Researcher: How does a nanobody grip a surface that mixes short strands with loops, and nonpolar side chains with charges and exposed backbone? The target is a carboxypeptidase regulatory-like domain-containing protein from Planctomycetia.

Its sequence is: MVCGCGPKAPYDLAPVSGVVTLDGEPLAGGVVSFQPRADGDVAPGPGSTGRCDKSGQFTLQTIKGEPGAVVGAHHVRIYSHSSDQPVASDDDRAGAPRERVPARYNYQSDLTADVPAAGIEQLQYDLKTEASGDES

The starting nanobody is: EVQLVESGGGLVQAGGSLRLSCVASGIDIEFAVMAWYRQPPGNERDWVATIFFDEIVYADSVKGRFTVSRDNAKNTLYLQMNSLEPEDTATYYCWDRFNKIWGQGTLVTVSS

Folding the sequences together gives this model.
Amino acid sequence: MVCGCGPKAPYDLAPVSGVVTLDGEPLAGGVVSFQPRADGDVAPGPGSTGRCDKSGQFTLQTIKGEPGAVVGAHHVRIYSHSSDQPVASDDDRAGAPRERVPARYNYQSDLTADVPAAGIEQLQYDLKTEASGDES
Amino acid sequence: EVQLVESGGGLVQAGGSLRLSCVASGIDIEFAVMAWYRQPPGNERDWVATIFFDEIVYADSVKGRFTVSRDNAKNTLYLQMNSLEPEDTATYYCWDRFNKIWGQGTLVTVSS
């Protein structure tokens, strides 16, 4: 149970940033989730998240707030989450679009990413509300 | 507007347990990155735990003793604190990372 190290994390992190569009429009306020995949019996480390700005750009932090994402393979989910707009009332679930990104990119996602030790800049996610003939 | 209201703090003996609640309005916590922080008297706020969907991570100092959960129907985040120690004495805050909103805090005092 003893780490045997100072402030160093027990996993390797690398910077990850990119941009998300939905039907060609920046996914402002969107949420990107990277969940590291287990590799055998090794604990995969923490997931990372980032919120897309007005240009659709995001930068990941681990769920603990550390910059970057764990080196290795990740399961990726992307949500529209519209938290940068004021909610008109306390009934924030009524009548509002809860999720504009199709389930195949989040709830039912099979998106993946491989984070190299050097990290990734300018990652591109060009999402479509309609399938381009590869919808199963 | 986003509001977070913590409750459940109080005085508890060392070794005891306490459950804190954070009721949210103006956001849907199901899709939020929510965290617990604590501020010991005279110190800065320290991270305790973060939850996003099914993933929960804890600070090493509370791992195995504290458990985070949420009830999406009540839009409420919980912190179950077991095996409390005097060093756990602090004001506990919930935090919405994406909106950068803090609750007012709830004081927990652990006596020896």

Modeller: Every structure and outcome here is a computed estimate that only experiments could confirm. Numbering is sequential along each chain, with no antibody scheme.

Initially, the binder's Phe31 lies against target Tyr79 and His81, while Phe52 and Phe98 cover the strands around target Val31. Binder Thr50, Glu55 and Arg97 hydrogen-bond to loop backbone, and framework Trp47 meets target Lys64. Each variant is compared with its parent, the best design so far.

Researcher: Does G26A+I51V+F53L+F98M bind less well than the parent?

Modeller: Yes, far less well by prediction, and no reliable pose emerges. In the parent, binder Phe53 touches target Tyr79, and Phe98 rests on target Val31 and Arg51, with a backbone hydrogen bond to the latter. Gly26 and Ile51 make little or no contact. Losing two rings may be costly, but the four substitutions cannot be separated.

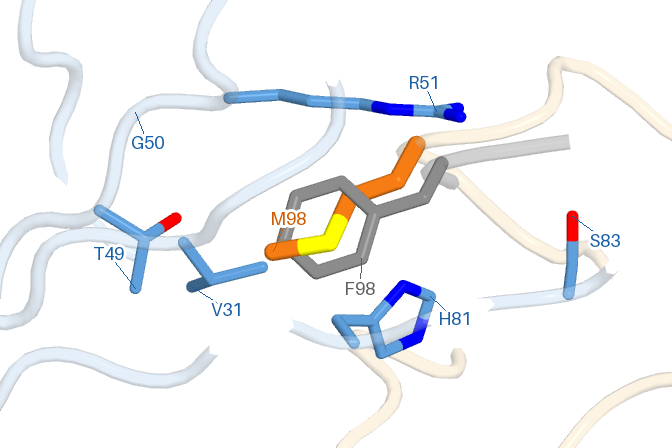
F98M near target Val31, Thr49 and Arg51, with the old side chain gray, the new one orange and target residues blue. Throughout, dashed lines are the polar contacts of just the one model drawn; the discussion ignores those that don't recur across predictions.

Researcher: How would you categorise D28W?

Modeller: Affinity-neutral in the prediction, so the parent stays. Asp28 in CDR1 has no stable contact, whereas tryptophan lies against target Gln85, Gly95, Ala96 and Pro97 and forms a backbone-to-backbone hydrogen bond with Ser83. However, the pose shifts: binder Ile27 reaches target Ser83, and binder Phe31 trades target Tyr79 for Pro97. The gains and losses may cancel.

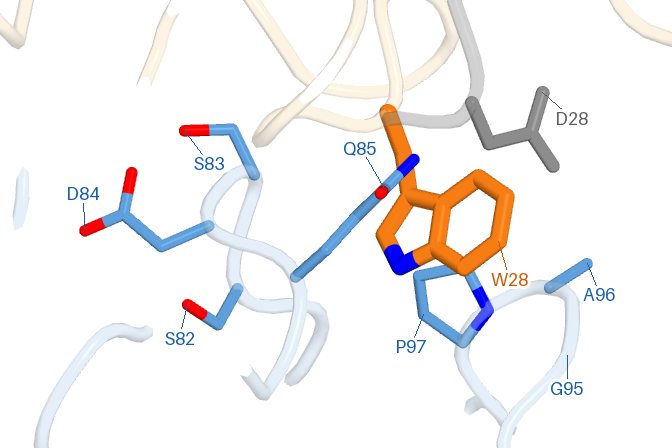
D28W with target Ser83, Gln85, Gly95, Ala96 and Pro97.

Researcher: Does E30Y help, hurt or make no difference?

Modeller: It is predicted to hurt. Glu30 in CDR1 has no lasting contact in this parent, and the tyrosine variant cannot be placed with confidence, so the contacts offer no explanation.

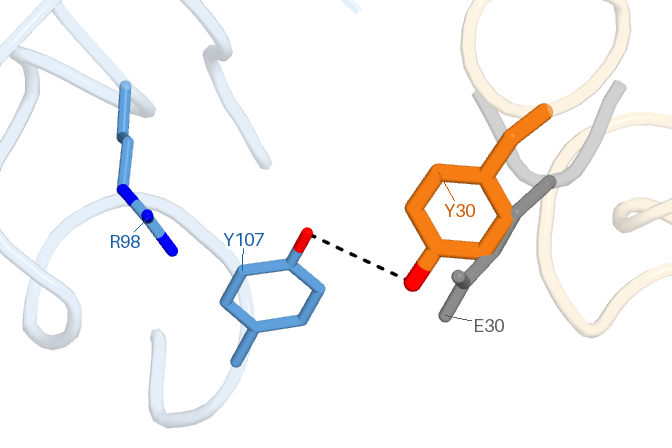
E30Y with target Arg98 and Tyr107.

Researcher: Is T50Y+F53M a weaker binder than the parent?

Modeller: No, it is predicted to bind better and becomes the parent. In CDR2, Tyr50 gives up threonine's hydrogen bond to the backbone of target Ile63, but lies against both Ile63 and Lys64. Met53 keeps phenylalanine's contact with target Tyr79. Broader loop coverage or a more adaptable side chain against Tyr79 could be responsible.

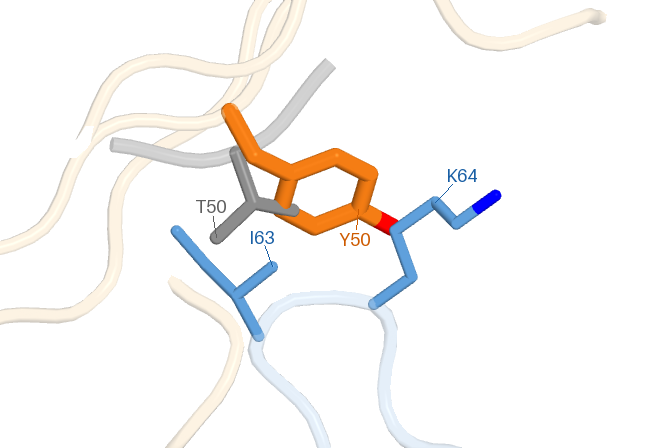
T50Y with target Ile63 and Lys64.

Researcher: Which category fits I27H+F31N+V33Y+E55Y?

Modeller: Strongly affinity-reducing, as modelled, with no dependable pose. In the parent, binder Ile27 touches target Ser83, Phe31 meets Tyr79 and His81, and Val33 grazes Thr49 and Ile63. Binder Glu55 contacts Ile63 and hydrogen-bonds to the backbone of target Gly47. Removing a ring and a carboxylate while adding bulk could disrupt several of these contacts.

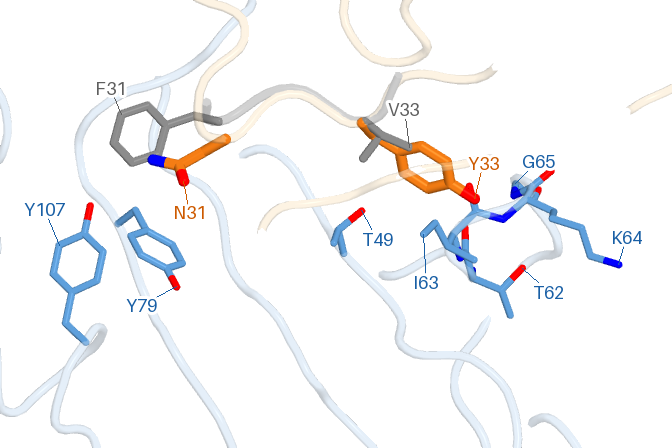
F31N and V33Y laid onto the parent's pose, with target Thr49, Ile63 and Tyr79.

Researcher: How do you rate I56T+V57A?

Modeller: It hurts badly in the prediction. Neither residue at CDR2 position 56 has a stable contact, and Ala57 only brushes target Ile63, which valine rests against. Binder Phe31 loses target Tyr79, Phe52 moves from Ile63 to Tyr79, and Trp47 picks up Ile63. Binder Glu55 swaps its hydrogen bond from target Gly47 to Ser33. Trimming these side chains seems to unsettle their neighbours.

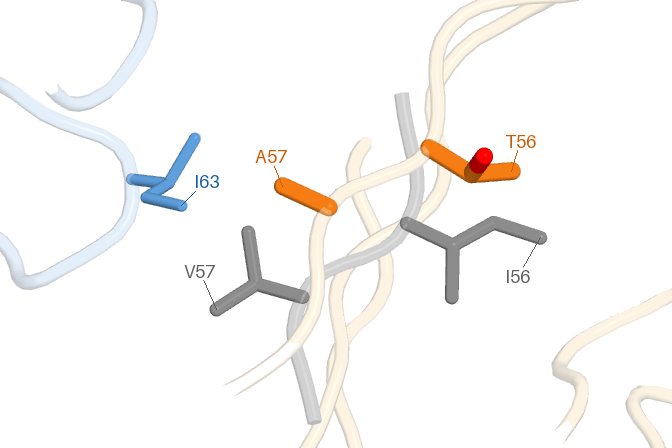
I56T and V57A with target Ile63.

Researcher: Does E30R+F31S+D54S+N99H weaken binding?

Modeller: Yes, greatly, according to the prediction, and its placement is uncertain. In this parent, binder Glu30 forms a salt bridge with target Arg98 and a hydrogen bond with Tyr107. Arginine would put like charges together, while Ser31 removes the ring that meets target Tyr79 and His81. Both are plausible causes, although Asp54 and Asn99, with little or no contact, also change.

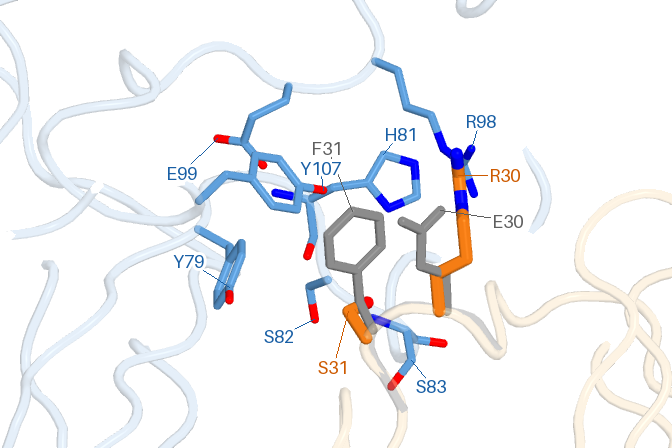
F31S and E30R laid onto the parent's pose, with target Tyr79, His81, Arg98 and Tyr107.

Researcher: How would you classify I29L+Y50T+D54E+V57A?

Modeller: As affinity-enhancing by prediction, and all four carry forward. Position 29 stays out of steady contact, the restored Thr50 touches target Ile63 without tyrosine's reach to Lys64, and the longer Glu54 just reaches target Arg77. Ala57 meets Lys64, where valine meets Ile63. Binder Phe98 gains target Gly50, and Phe52 loses Ile63.

No single substitution earns the credit. Still, Tyr50 appears dispensable, and Ala57 is acceptable here, which casts suspicion on Thr56 in I56T+V57A.

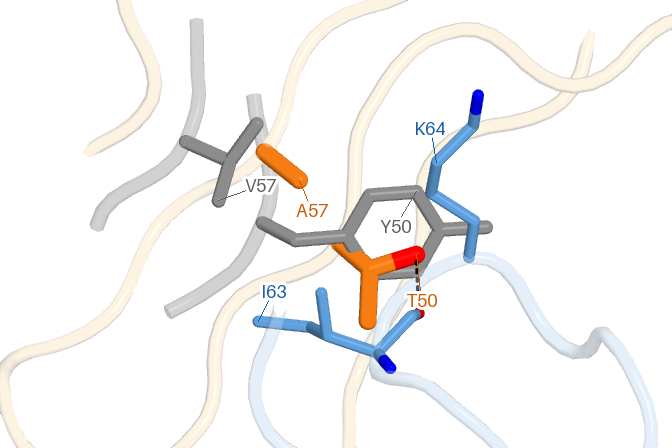
V57A and Y50T with target Ile63 and Lys64.

Researcher: On this parent, is E30Y helpful, harmful or neutral?

Modeller: Helpful, as computed, and Tyr30 is kept. Neither glutamate nor tyrosine holds a steady contact here, so the interface does not explain the gain. The same substitution is unfavourable in the starting design, so its effect evidently depends on the surrounding sequence, perhaps through the shape of CDR1.

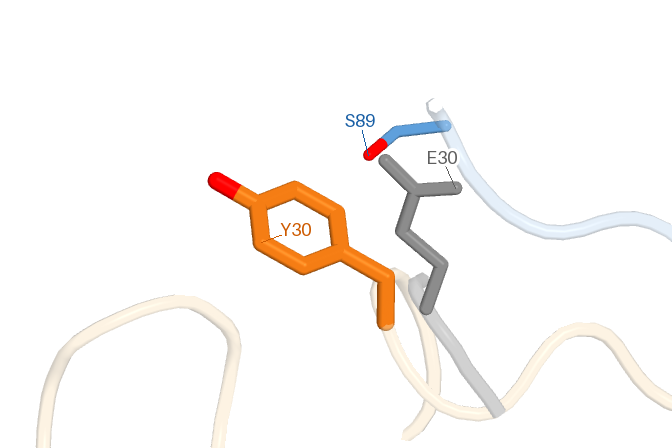
E30Y with target Ser89.

Researcher: Does F52T bind less well than its parent?

Modeller: Yes, much less well in the model. Binder Phe52 spans target Val31, Ser33 and Thr49, whereas threonine meets only Ile63. The pose shifts, bringing binder Val33 onto target Thr49 and Glu54 onto target Ser33 and Gln35. Binder Ala57 loses target Lys64, and Phe98 loses Val31. The broad ring probably seats the binder on these strands in a way that a short polar side chain cannot.

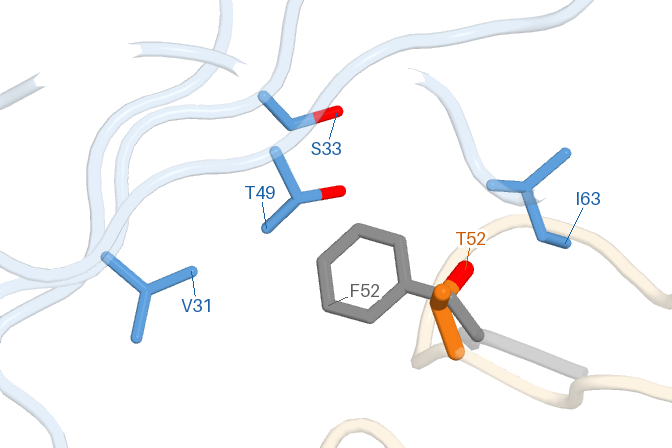
F52T with target Val31, Ser33, Thr49 and Ile63.

Researcher: Where does I27L+F31T+R97L+N99R fall?

Modeller: It is predicted to be sharply affinity-reducing, without a trustworthy pose. In the parent's CDR3, Arg97 hydrogen-bonds to the backbone of target Thr62 and Ile63, which a leucine side chain cannot do. Binder Asn99 hydrogen-bonds to target Arg51, which another arginine might repel. Ile27, against target Ser83 and Asp84, and the Phe31 ring also go, so the blame cannot be assigned.

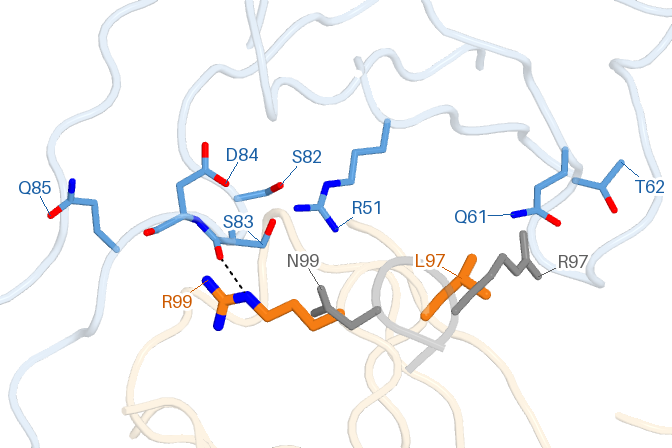
R97L and N99R with target Arg51, Thr62 and Asp84.

Researcher: What is your rating for I56F?

Modeller: It hurts predicted binding severely. Isoleucine and phenylalanine both only graze target Ile63, so the contacts do not account for it. Since the Thr56 variant also fares poorly, isoleucine may support the shape of CDR2.

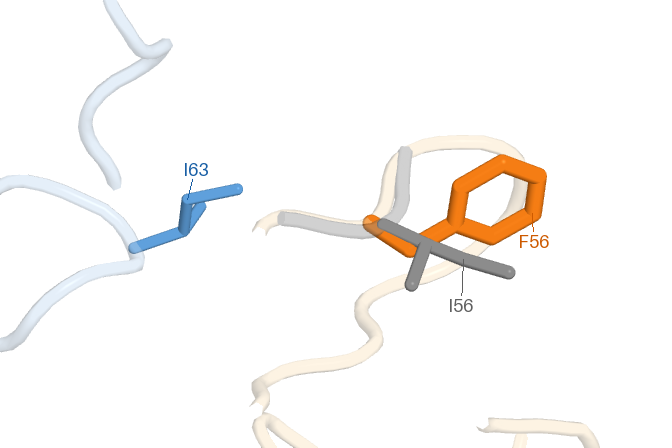
I56F with target Ile63.

Researcher: Is binding weaker with T50D?

Modeller: Yes, it is expected to be far weaker, and no pose is convincing. Binder Thr50 rests on target Ile63 and, in this parent, hydrogen-bonds to its backbone. Tyrosine is accommodated earlier without that bond, so the likelier problem is burying a negative charge beside a nonpolar side chain.

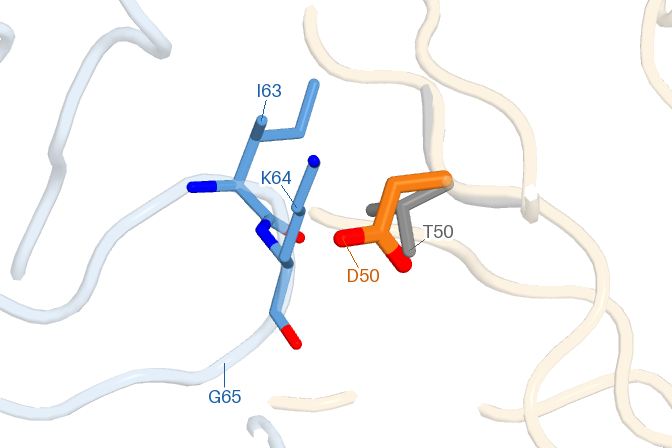
T50D laid onto the parent's pose, with target Ile63, Lys64 and Gly65.

Researcher: How would you categorise F31Y+M53V?

Modeller: Heavily affinity-reducing by prediction, with the pose unresolved. Binder Phe31 and Met53 both lean on target Tyr79, and Phe31 also on His81. The added hydroxyl may not fit, or the short, branched valine may fail to reach. The pair does not reveal which.

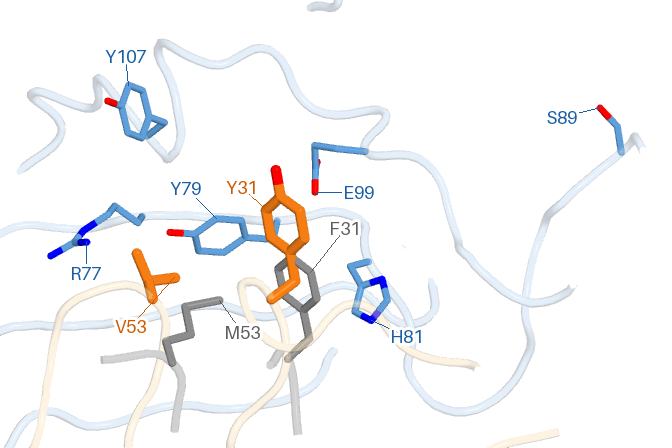
F31Y and M53V with target Tyr79 and His81.

Researcher: Does N99T help, hurt or leave things unchanged?

Modeller: The prediction is that it hurts a great deal. Binder Asn99 hydrogen-bonds to target Arg51, while threonine loses that bond and touches Asp84 instead. The amide probably offers the arginine an acceptor at a distance that threonine cannot match.

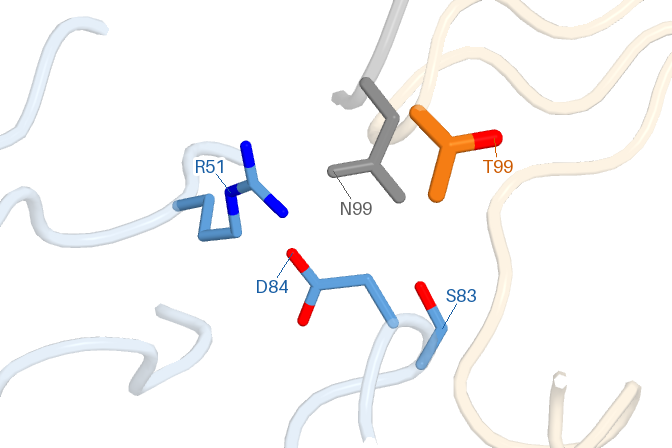
N99T with target Arg51, Ser83 and Asp84.

Researcher: Does F52Y bind less well than the parent?

Modeller: Yes, far less well, as computed. Tyrosine keeps target Thr49 but loses phenylalanine's contacts with Val31 and Ser33. Together with F52T, this suggests that the spot needs a ring of a particular fit and accommodates a hydroxyl poorly.

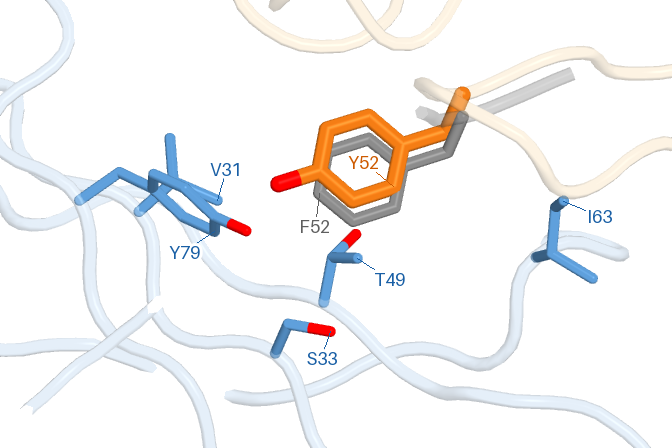
F52Y with target Val31, Ser33 and Thr49.

Researcher: Which design is best overall?

Modeller: The one carrying I29L+E30Y+F53M+D54E+V57A. It is predicted to bind far better than the start, with a confidently modelled interface.

Its sequence is: EVQLVESGGGLVQAGGSLRLSCVASGIDLYFAVMAWYRQPPGNERDWVATIFMEEIAYADSVKGRFTVSRDNAKNTLYLQMNSLEPEDTATYYCWDRFNKIWGQGTLVTVSS

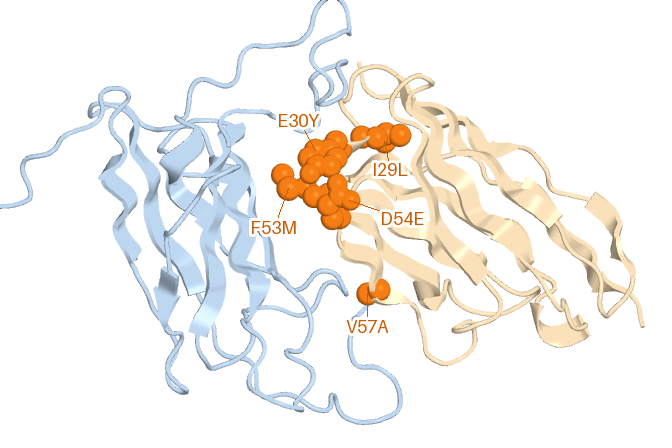
The whole final complex, with the target pale blue, the binder pale orange and side chains that differ from the start as orange spheres.

Researcher: What does this target want from a binder?

Modeller: The predictions favor nonpolar cover for its strands, with binder Phe52 on target Val31, Ser33 and Thr49, and Phe98 on Val31, Gly50 and Arg51. Binder Phe31 and Met53 cover target Tyr79, while Ile27 meets target Ser83 and Asp84. Around that, they favor hydrogen-bonding side chains: binder Asn99 for target Arg51, Arg97 for the backbone of Thr62 and Ile63, and Glu55 for Gln35 and the Gly47 backbone. The target's Ile63 and Lys64 suit uncharged partners such as binder Trp47, Thr50 and Ala57.

Single substitutions argue against threonine or tyrosine at binder position 52, aspartate at 50, phenylalanine at 56 and threonine at 99. Every variant replacing Phe31 also fares poorly, though always with other changes. Finally, the predictions favor keeping Ile56 and, in this background, Tyr30, even though they make little or no contact with the target.